Target, a Sel1 repeat family protein from Planktomarina: MKQLMTLCVLALFGSSVSAQSYETAQDAFDARAWEAAAKLARAEAIKGNANSQGLLGQLYHFGQGGLPKSSELAVIWYSVSMANGNTAIEGLYNGAAFVFNEEELKGIEAKATTCLSSQYEKCD

Starting antibody Fv, with heavy (HC) and light (LC) chains each numbered sequentially: VH: EVQLVESGGGLVQPGRSLRLSCTASGFTFEKYAMSWVRQAPGKGLEWVAEIYIKLSAYHTEYAESVKGRFTISRDDSKSIVYLQMNSLRTEDTALYYCTRDTYKGYGSSKNYKIAMDVWGKGTTVTVSS VL: DIQMTQSPSSVSASVGDRVTITCRASQSVYSVLNWYQQKPGKAPKLLIYAASKLQSGVPSRFSGSGSGTDFTLTISSLQPEDFASYFCQQMVDTPWTFGGGTKVEME

Modelled complex:
């Protein structure tokens, strides 16, 4: 279990900050509000947002926000994100993809293609 | 030339704190994950903590033996990674290395470079009464 | 956690000898297995990554092989500068674990 400095420390001065509302997945992710980030990233990712598809990939990669730690789902969402123009996450893609042999990775990339062609309705 | 230079080690009593620093130069620091690895006298290598980059909201990982006591952090504007070590124990006595961690592919899945490819010289922490 | 078991813990050898060091992982690390060299009083240095790929500047007398759980580092003809400790390491799943080391020393 990780000990992080959280918004709970700020509440010691009498302000109520226990229920932060985030407008974007990126804002929640930057604040390390992993559960909020997962909900927002999924909503944005299924609308084709390449950056949010990358964030969703990271949340699966590290098992954050109540999502299972999954290299397969990380590769799927990173591949989708890169296909939509987000090249910044290539290093993270490599860090998830390395556990798969060539045949496994080919199958996972086929799932990423299906995710794209189904307009993000079939991404698992 | 790529360099990592650690500092902040010393002799401290159990229960005390130290903060280690690692100053990086010769590469684009903000694009690399960084770790601390320690080596007790006459012993092998033990990974301690890793911090990822801003893209990952500076995601951190810790060895179980240091969770809750140690905190890794970084300042990209100064190219420094830190290790805040609280509640030190005699078992924490070691030479502490800073490492640059790479996660690079080479076009095929067989050629991934996932390694600690640059090491500093280390800084010594001695925890003794 | 993935345990890395390295053998032998030490080997006495002469210049020109072939030296073989083995590393076994408690579960598959695929080919994400690194070898590091550490000379006395110095920091570790990356020798081999991806089980078999030489880091830049590493002499061709060093070679690595294996995949899955069983890995080997070979020094084909030991040189005076090769007397050192050698560590294997996986970076598949945290904690990033190292083998216990193999000390190669002069006979």
């Amino acid at each position: 279990m990780k000990q992080l400095m959280t918004l709970c420390v700020l509440a010691l001065f009498g302000s109520s900050v226990s229920a932060q509302s985030y407008e974007t997945a990126q804002d929640a992710f930057d604040a390390r509000a992993w559960e909020a980030a997962a909900k927002l990233a999924r909503a944005e990712a299924i609308k084709g947002n390449a950056n949010s598809q990358g964030l969703l990939g990271q949340l699966y990669h590290f098992g954050q926000g109540g999502l299972p730690k999954s290299s397969e789902l990380a590769v799927i969402w990173y591949s989708v994100s890169m296909a939509n123009g987000n090249t910044a996450i290539e290093g993270l893609y490599n860090g998830a993809a390395f556990v798969f042999n060539e045949e496994e990775l080919k199958g996972i990339e086929a799932k990423a293609t299906t995710c794209l062609s189904s307009q993000y309705e079939k991404c698992d | 030339e790529v360099q990592l230079v650690e500092s902040g080690g010393g002799l401290v009593q159990p229960g005390r704190s130290l903060r280690l620093s690692c100053t990086a130069s010769g590469f684009t620091f903000e694009k690399y994950a960084m770790s601390w690895v320690r080596q007790a006298p006459g012993k092998g290598l033990e990974w301690v903590a890793e911090i990822y980059i801003k893209l990952s909201a500076y995601h951190t990982e810790y060895a179980e033996s240091v969770k809750g006591r140690f905190t890794i952090s970084r300042d990209d504007s100064k190219s420094i990674v830190y290790l805040q070590m609280n509640s030190l124990r005699t078992e924490d006595t070691a030479l502490y290395y800073c490492t640059r961690d790479t996660y690079k592919g080479y076009g095929s899945s067989k050629n991934y470079k996932i390694a600690m490819d640059v090491w500093g010289k280390g800084t010594t922490v001695t925890v003794s009464s | 956690d993935i345990q890395m078991t390295q053998s032998p813990s030490s080997v006495s050898a002469s210049v020109g000898d072939r030296v073989t060091i083995t590393c076994r992982a408690s579960q598959s690390v695929y080919s994400v297995l690194n070898w590091y060299q550490q000379k006395p009083g110095k920091a570790p240095k990356l020798l081999i990554y991806a089980a078999s790929k030489l880091q830049s500047g590493v002499p061709s007398r060093f070679s690595g092989s294996g995949s899955g759980t069983d890995f080997t580092l070979t020094i084909s003809s030991l040189q005076p500068e090769d007397f050192a400790s050698y560590f294997c390491q996986q970076m598949v799943d945290t904690p990033w674990t190292f083998g216990g080391g193999t000390k190669v020393e002069m006979e």

All structures and binding outcomes here were predicted by computer, not measured.

## Mutant 1: HC 55, HC 112 and LC 92

In this model, L to H at HC position 55, Y to W at HC position 112 and V to W at LC position 92 appeared to leave the binder far worse at binding. In the parent, meaning the best design so far, HC L55 lay against target I89 and L92 and made a backbone hydrogen bond to target Q58. HC Y112 rested on target N94, A97 and F98, and LC V92 also met F98.

The mutant could not be placed reliably on the target, so its contacts were unknown. A polar histidine may have suited the hydrophobic patch poorly, or the tryptophans may have crowded F98. The starting design remained the parent.

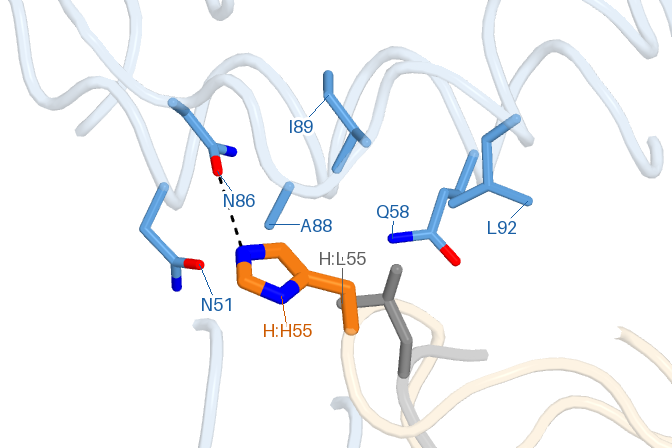
L to H at HC position 55 near target Q58, I89 and L92, with the old side chain gray, the new one orange and target residues blue. Only one of the repeated predictions is pictured each time, with dashes for its possible hydrogen bonds; the text follows the consensus of the predictions, so the two can differ.

## Mutant 2: HC 55, 58 and 105

Three HC changes, L to M at position 55, Y to S at position 58 and G to Y at position 105, made predicted binding worse and were dropped. HC Y58 had hydrogen-bonded to target R32 through its backbone, and HC G105 had only grazed target N94.

No dependable pose emerged to explain the loss. Serine could in principle keep a backbone bond, and methionine is still hydrophobic, but their different shapes, or the loss of a flexible glycine, may have unsettled the loops.

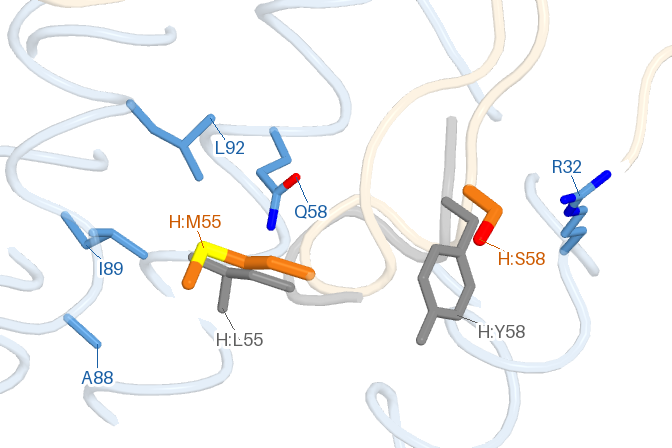
L to M at HC position 55 and Y to S at HC position 58, with target R32, Q58, I89 and L92.

## Mutant 3: HC 59

After H to T at HC position 59, computed binding was greatly reduced. The histidine had packed against target F62 and hydrogen-bonded to target Q64. The mutant's placement was uncertain, but threonine is shorter and has no ring, so it probably could not do both jobs. Because this change came alone, the loss could be assigned to this position, and the parent kept H59.

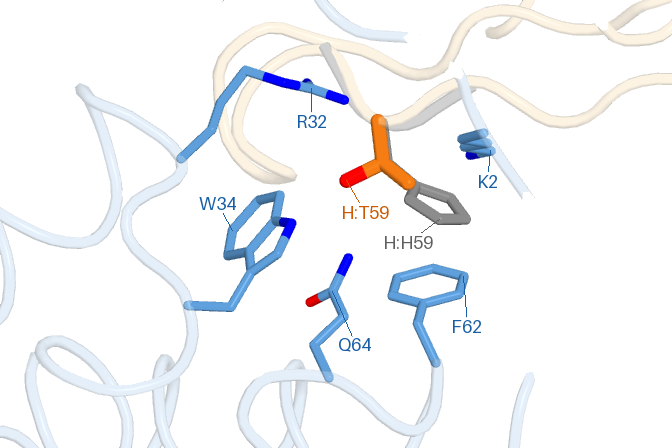
H to T at HC position 59, laid onto the parent's pose beside target F62 and Q64.

## Mutant 4: HC 52 and LC 93

Introduced together, Y to D at HC position 52 and D to Q at LC position 93 were a large setback for predicted binding. HC Y52 had shared target F62 with HC H59, while LC D93 had formed a salt bridge with target K69.

Aspartate offers a phenyl ring little to pack against, and neutral glutamine cannot make a salt bridge. Either could have caused the loss, though the model gave no trustworthy complex to inspect. Neither change was kept.

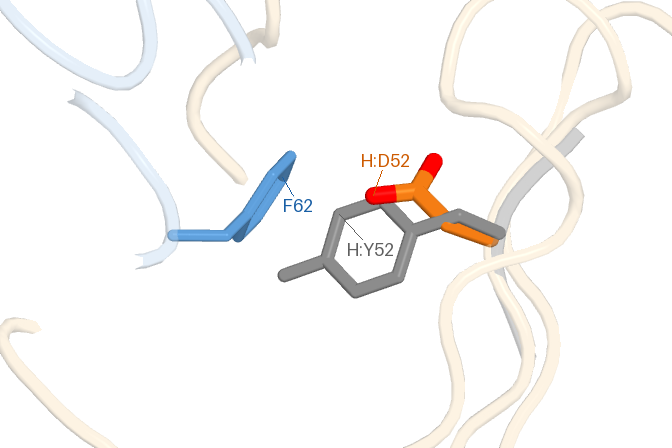
Y to D at HC position 52, overlaid on the parent's pose next to target F62.

## Mutant 5: HC 57 and LC 30

In the model, A to T at HC position 57 with Y to L at LC position 30 appeared to weaken binding, so the parent stood. HC A57 had nestled against target F29 and W34, its backbone hydrogen-bonded to target R32. LC Y30 had lain against target V99.

The new contacts could not be established. Branched threonine may have been too bulky for alanine's niche, or leucine may have covered V99 less well.

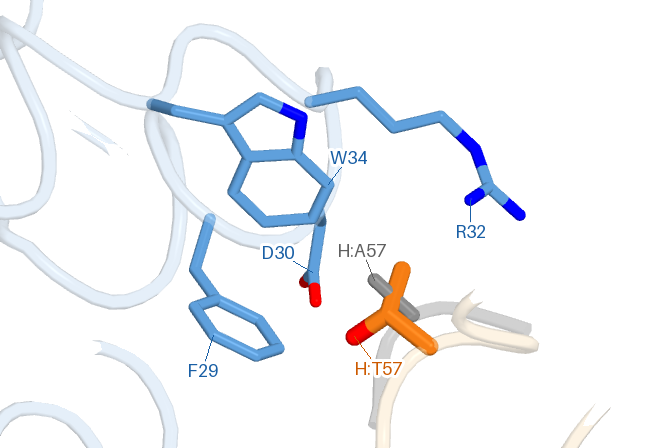
A to T at HC position 57, among target F29, D30, R32 and W34.

## Mutant 6: HC 57 and 105

Changing A to D at HC position 57 and G to N at HC position 105 made the antibody a far worse predicted binder. The parent's alanine contacts with target F29 and W34, and its glycine's light touch on target N94, gave way to an uncertain pose.

Burying a carboxylate against aromatic rings, near target D30, would plausibly be costly, although the asparagine may have contributed. Both changes were discarded.

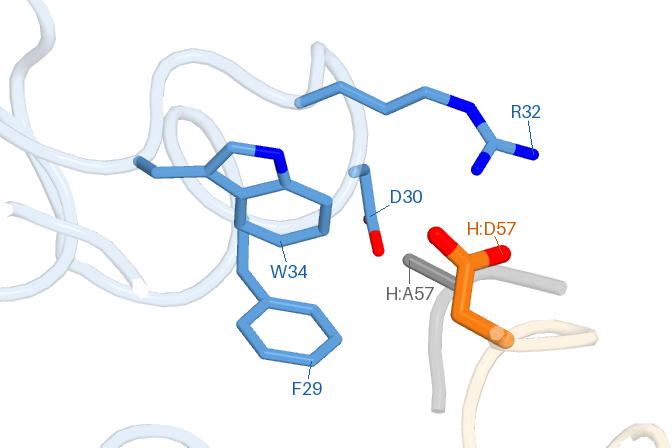
A to D at HC position 57, with target F29, D30, R32 and W34.

## Mutant 7: HC 55, HC 57 and LC 92

Modelled binding fell sharply after L to N at HC position 55, A to Y at HC position 57 and V to W at LC position 92. All three original residues had made hydrophobic contacts, and no reliable arrangement was found for their replacements.

Asparagine may have given up the packing on target I89 and L92, while the larger rings may have crowded target F29 and F98. These effects could not be separated, and the parent was retained.

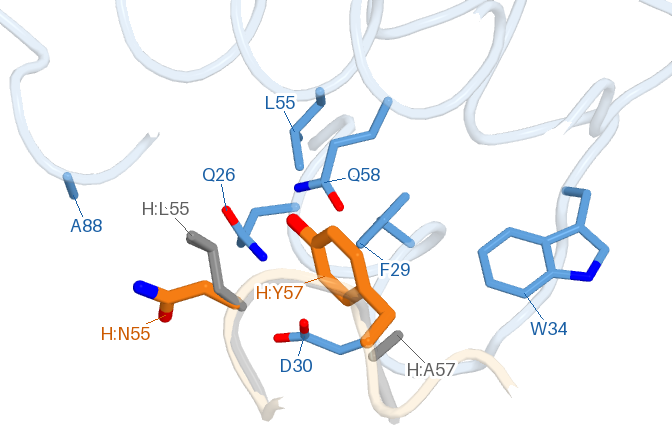
A to Y at HC position 57 and L to N at HC position 55, laid onto the parent's pose near target F29, W34 and Q58.

## Mutant 8: HC 57, HC 59 and LC 30

The combination of A to D at HC position 57, H to E at HC position 59 and Y to W at LC position 30 was a major setback for predicted binding. Acids replaced the HC residues that had met target F29, W34 and F62, and a larger ring replaced the tyrosine on target V99.

Charge against that aromatic surface was a reasonable suspect, but without a credible pose or a separate test, the tryptophan's role stayed open. Nothing was carried forward.

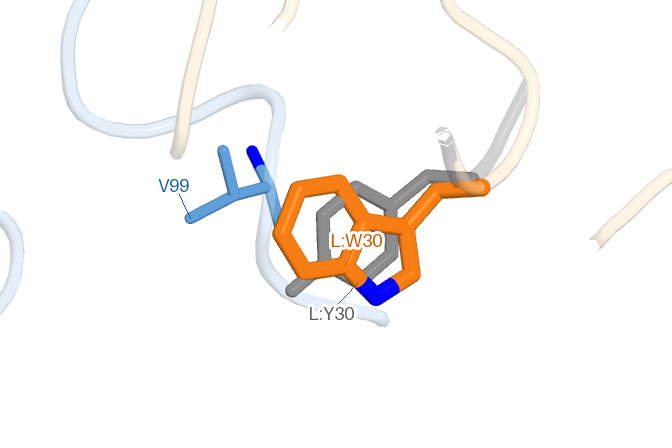
Y to W at LC position 30, overlaid on the parent's pose beside target V99.

## Mutant 9: HC 103, 104 and 106

In this model, the HC changes Y to R at position 103, K to Y at position 104 and Y to S at position 106 appeared to leave the binder far better at binding. HC K104 had only brushed target N94, whereas Y104 packed against target G91 and L92. HC position 103 made only glancing contact before and after, and position 106 made no steady contact in either form. Nearby, HC Y112 traded packing on target A97 for G95.

The new ring was the likeliest contributor, since a glycine in a helix leaves room for a flat side chain to approach, but it was not tested alone. This mutant became the parent, with all three changes.

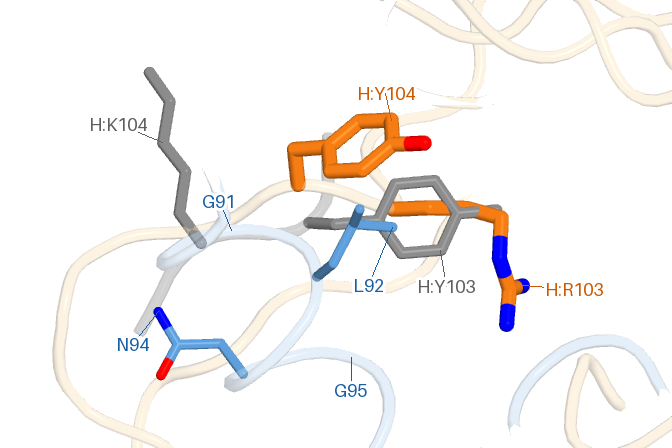
Y to R at HC position 103 and K to Y at HC position 104, with target G91, L92, N94 and G95.

## Mutant 10: HC 55 and 57

Changing L to N at HC position 55 and A to F at HC position 57 made computed binding far worse. In the parent, the leucine still covered target I89 and L92, and the alanine sat against target F29. The mutant had no well-defined pose.

As in mutant 7, lost hydrophobic packing or crowding could explain the result, and this time the loss came without any LC change. The parent stayed as it was.

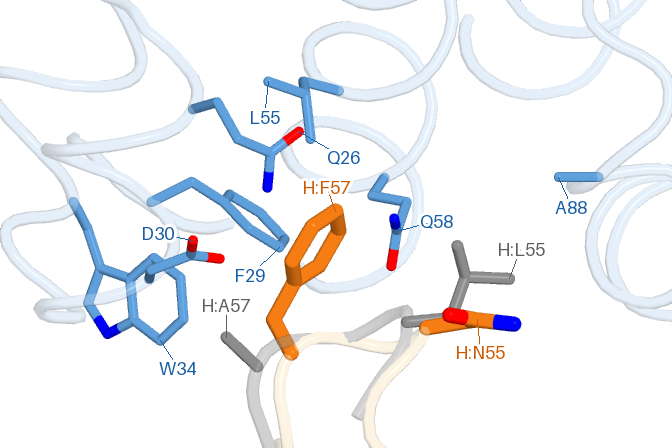
A to F at HC position 57 and L to N at HC position 55, laid onto the parent's pose near target F29, W34 and Q58.

## Mutant 11: HC 52, 56 and 106

After the HC changes Y to F at position 52, S to R at position 56 and S to F at position 106, predicted binding was greatly reduced. The binder shifted, and none of the new residues held a steady contact. HC position 52 lost its packing on target F62, and position 56 its hydrogen bond to target Q58.

Unchanged residues suffered too: HC L55 lost its backbone bond to target Q58, HC H59 came off target F62, and HC Y112 came off target F98. A long arginine in serine's place may have displaced the binder, though the other changes could not be cleared. All three were dropped.

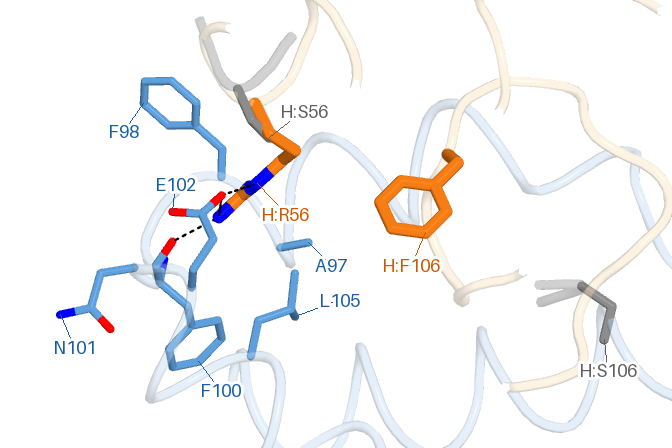
S to R at HC position 56 and S to F at HC position 106, with the parent laid onto the new pose near target A97, F98, F100 and E102.

## Mutant 12: LC 30

Introduced alone, Y to R at LC position 30 was an improvement for predicted binding. Arginine preserved the tyrosine's packing on target V99, and added a hydrogen bond to that residue's backbone and a salt bridge with target E104.

Arginine has a hydrocarbon stem and a positive tip, which probably suited a site with a hydrophobic residue near an acidic one. This mutant became the parent.

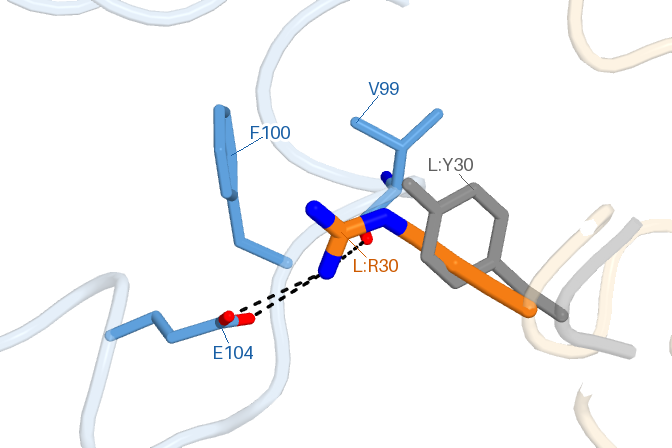
Y to R at LC position 30, with target V99, F100 and E104.

## Mutant 13: HC 104 and LC 30

In the model, Y to G at HC position 104 with R to Y at LC position 30 appeared to leave binding worse. Glycine lost the packing on target L92. The restored LC tyrosine still met target V99, but lacked the hydrogen bond and the salt bridge to target E104.

Undoing the previous gain could account for a loss by itself, so the glycine's share was unclear. The parent kept HC Y104 and LC R30.

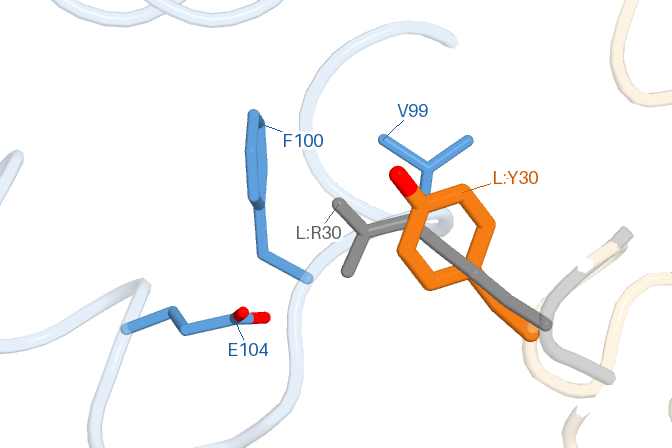
R to Y at LC position 30, with target V99, F100 and E104.

## Mutant 14: HC 103 and LC 92

Changing R to Y at HC position 103 and V to Y at LC position 92 made predicted binding far better. LC V92 had scarcely reached target V99 in the parent, whereas Y92 packed against it. HC R103 had skimmed target G91 and G95, and the restored tyrosine skimmed only G91. Elsewhere, HC G107 gained a backbone hydrogen bond to target E90 and HC I114 settled against target G95, while LC R30 lost its bond to the V99 backbone.

Better coverage of V99, an adjusted HC loop, or both may have produced the gain. Tryptophan at LC position 92 had appeared only alongside other changes, so those losses had not ruled out an aromatic ring there. Both changes were kept.

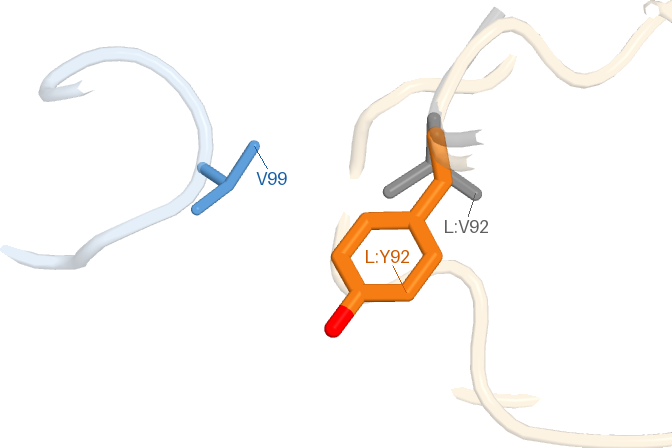
V to Y at LC position 92, beside target V99.

## The final design and what the predictions favored

Mutant 14 was the best design overall, with a confidently modelled interface and far better predicted binding than the start. It carried K to Y at HC position 104, Y to S at HC position 106, Y to R at LC position 30 and V to Y at LC position 92.

Final sequence: VH: EVQLVESGGGLVQPGRSLRLSCTASGFTFEKYAMSWVRQAPGKGLEWVAEIYIKLSAYHTEYAESVKGRFTISRDDSKSIVYLQMNSLRTEDTALYYCTRDTYYGSGSSKNYKIAMDVWGKGTTVTVSS VL: DIQMTQSPSSVSASVGDRVTITCRASQSVRSVLNWYQQKPGKAPKLLIYAASKLQSGVPSRFSGSGSGTDFTLTISSLQPEDFASYFCQQMYDTPWTFGGGTKVEME

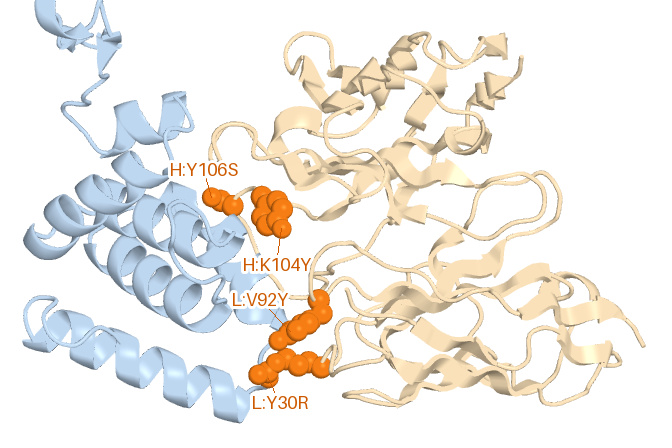
The final complex, with the target pale blue, the binder pale orange and side chains that differ from the start as orange spheres.

The predictions favored preserving the second HC binding loop: aromatic Y52 on target F62, hydrophobic L55 on target I89 and L92, small polar S56 at target Q58, compact A57 against target F29, and H59 reaching target F62 and Q64. Of these, only H59 was tested alone.

Along the target helix from E90 to V99, they favored aromatic and hydrophobic packing from HC Y104, Y112 and I114 and LC V32 and Y92. They also favored complementary charges, with LC R30 facing target E104 and, on less direct evidence, LC D93 facing target K69.

They disfavored threonine at HC position 59, as well as combinations that replaced HC L55, enlarged HC S56 or A57, set acids against the target's aromatic residues, or put tryptophan near target F98 and V99.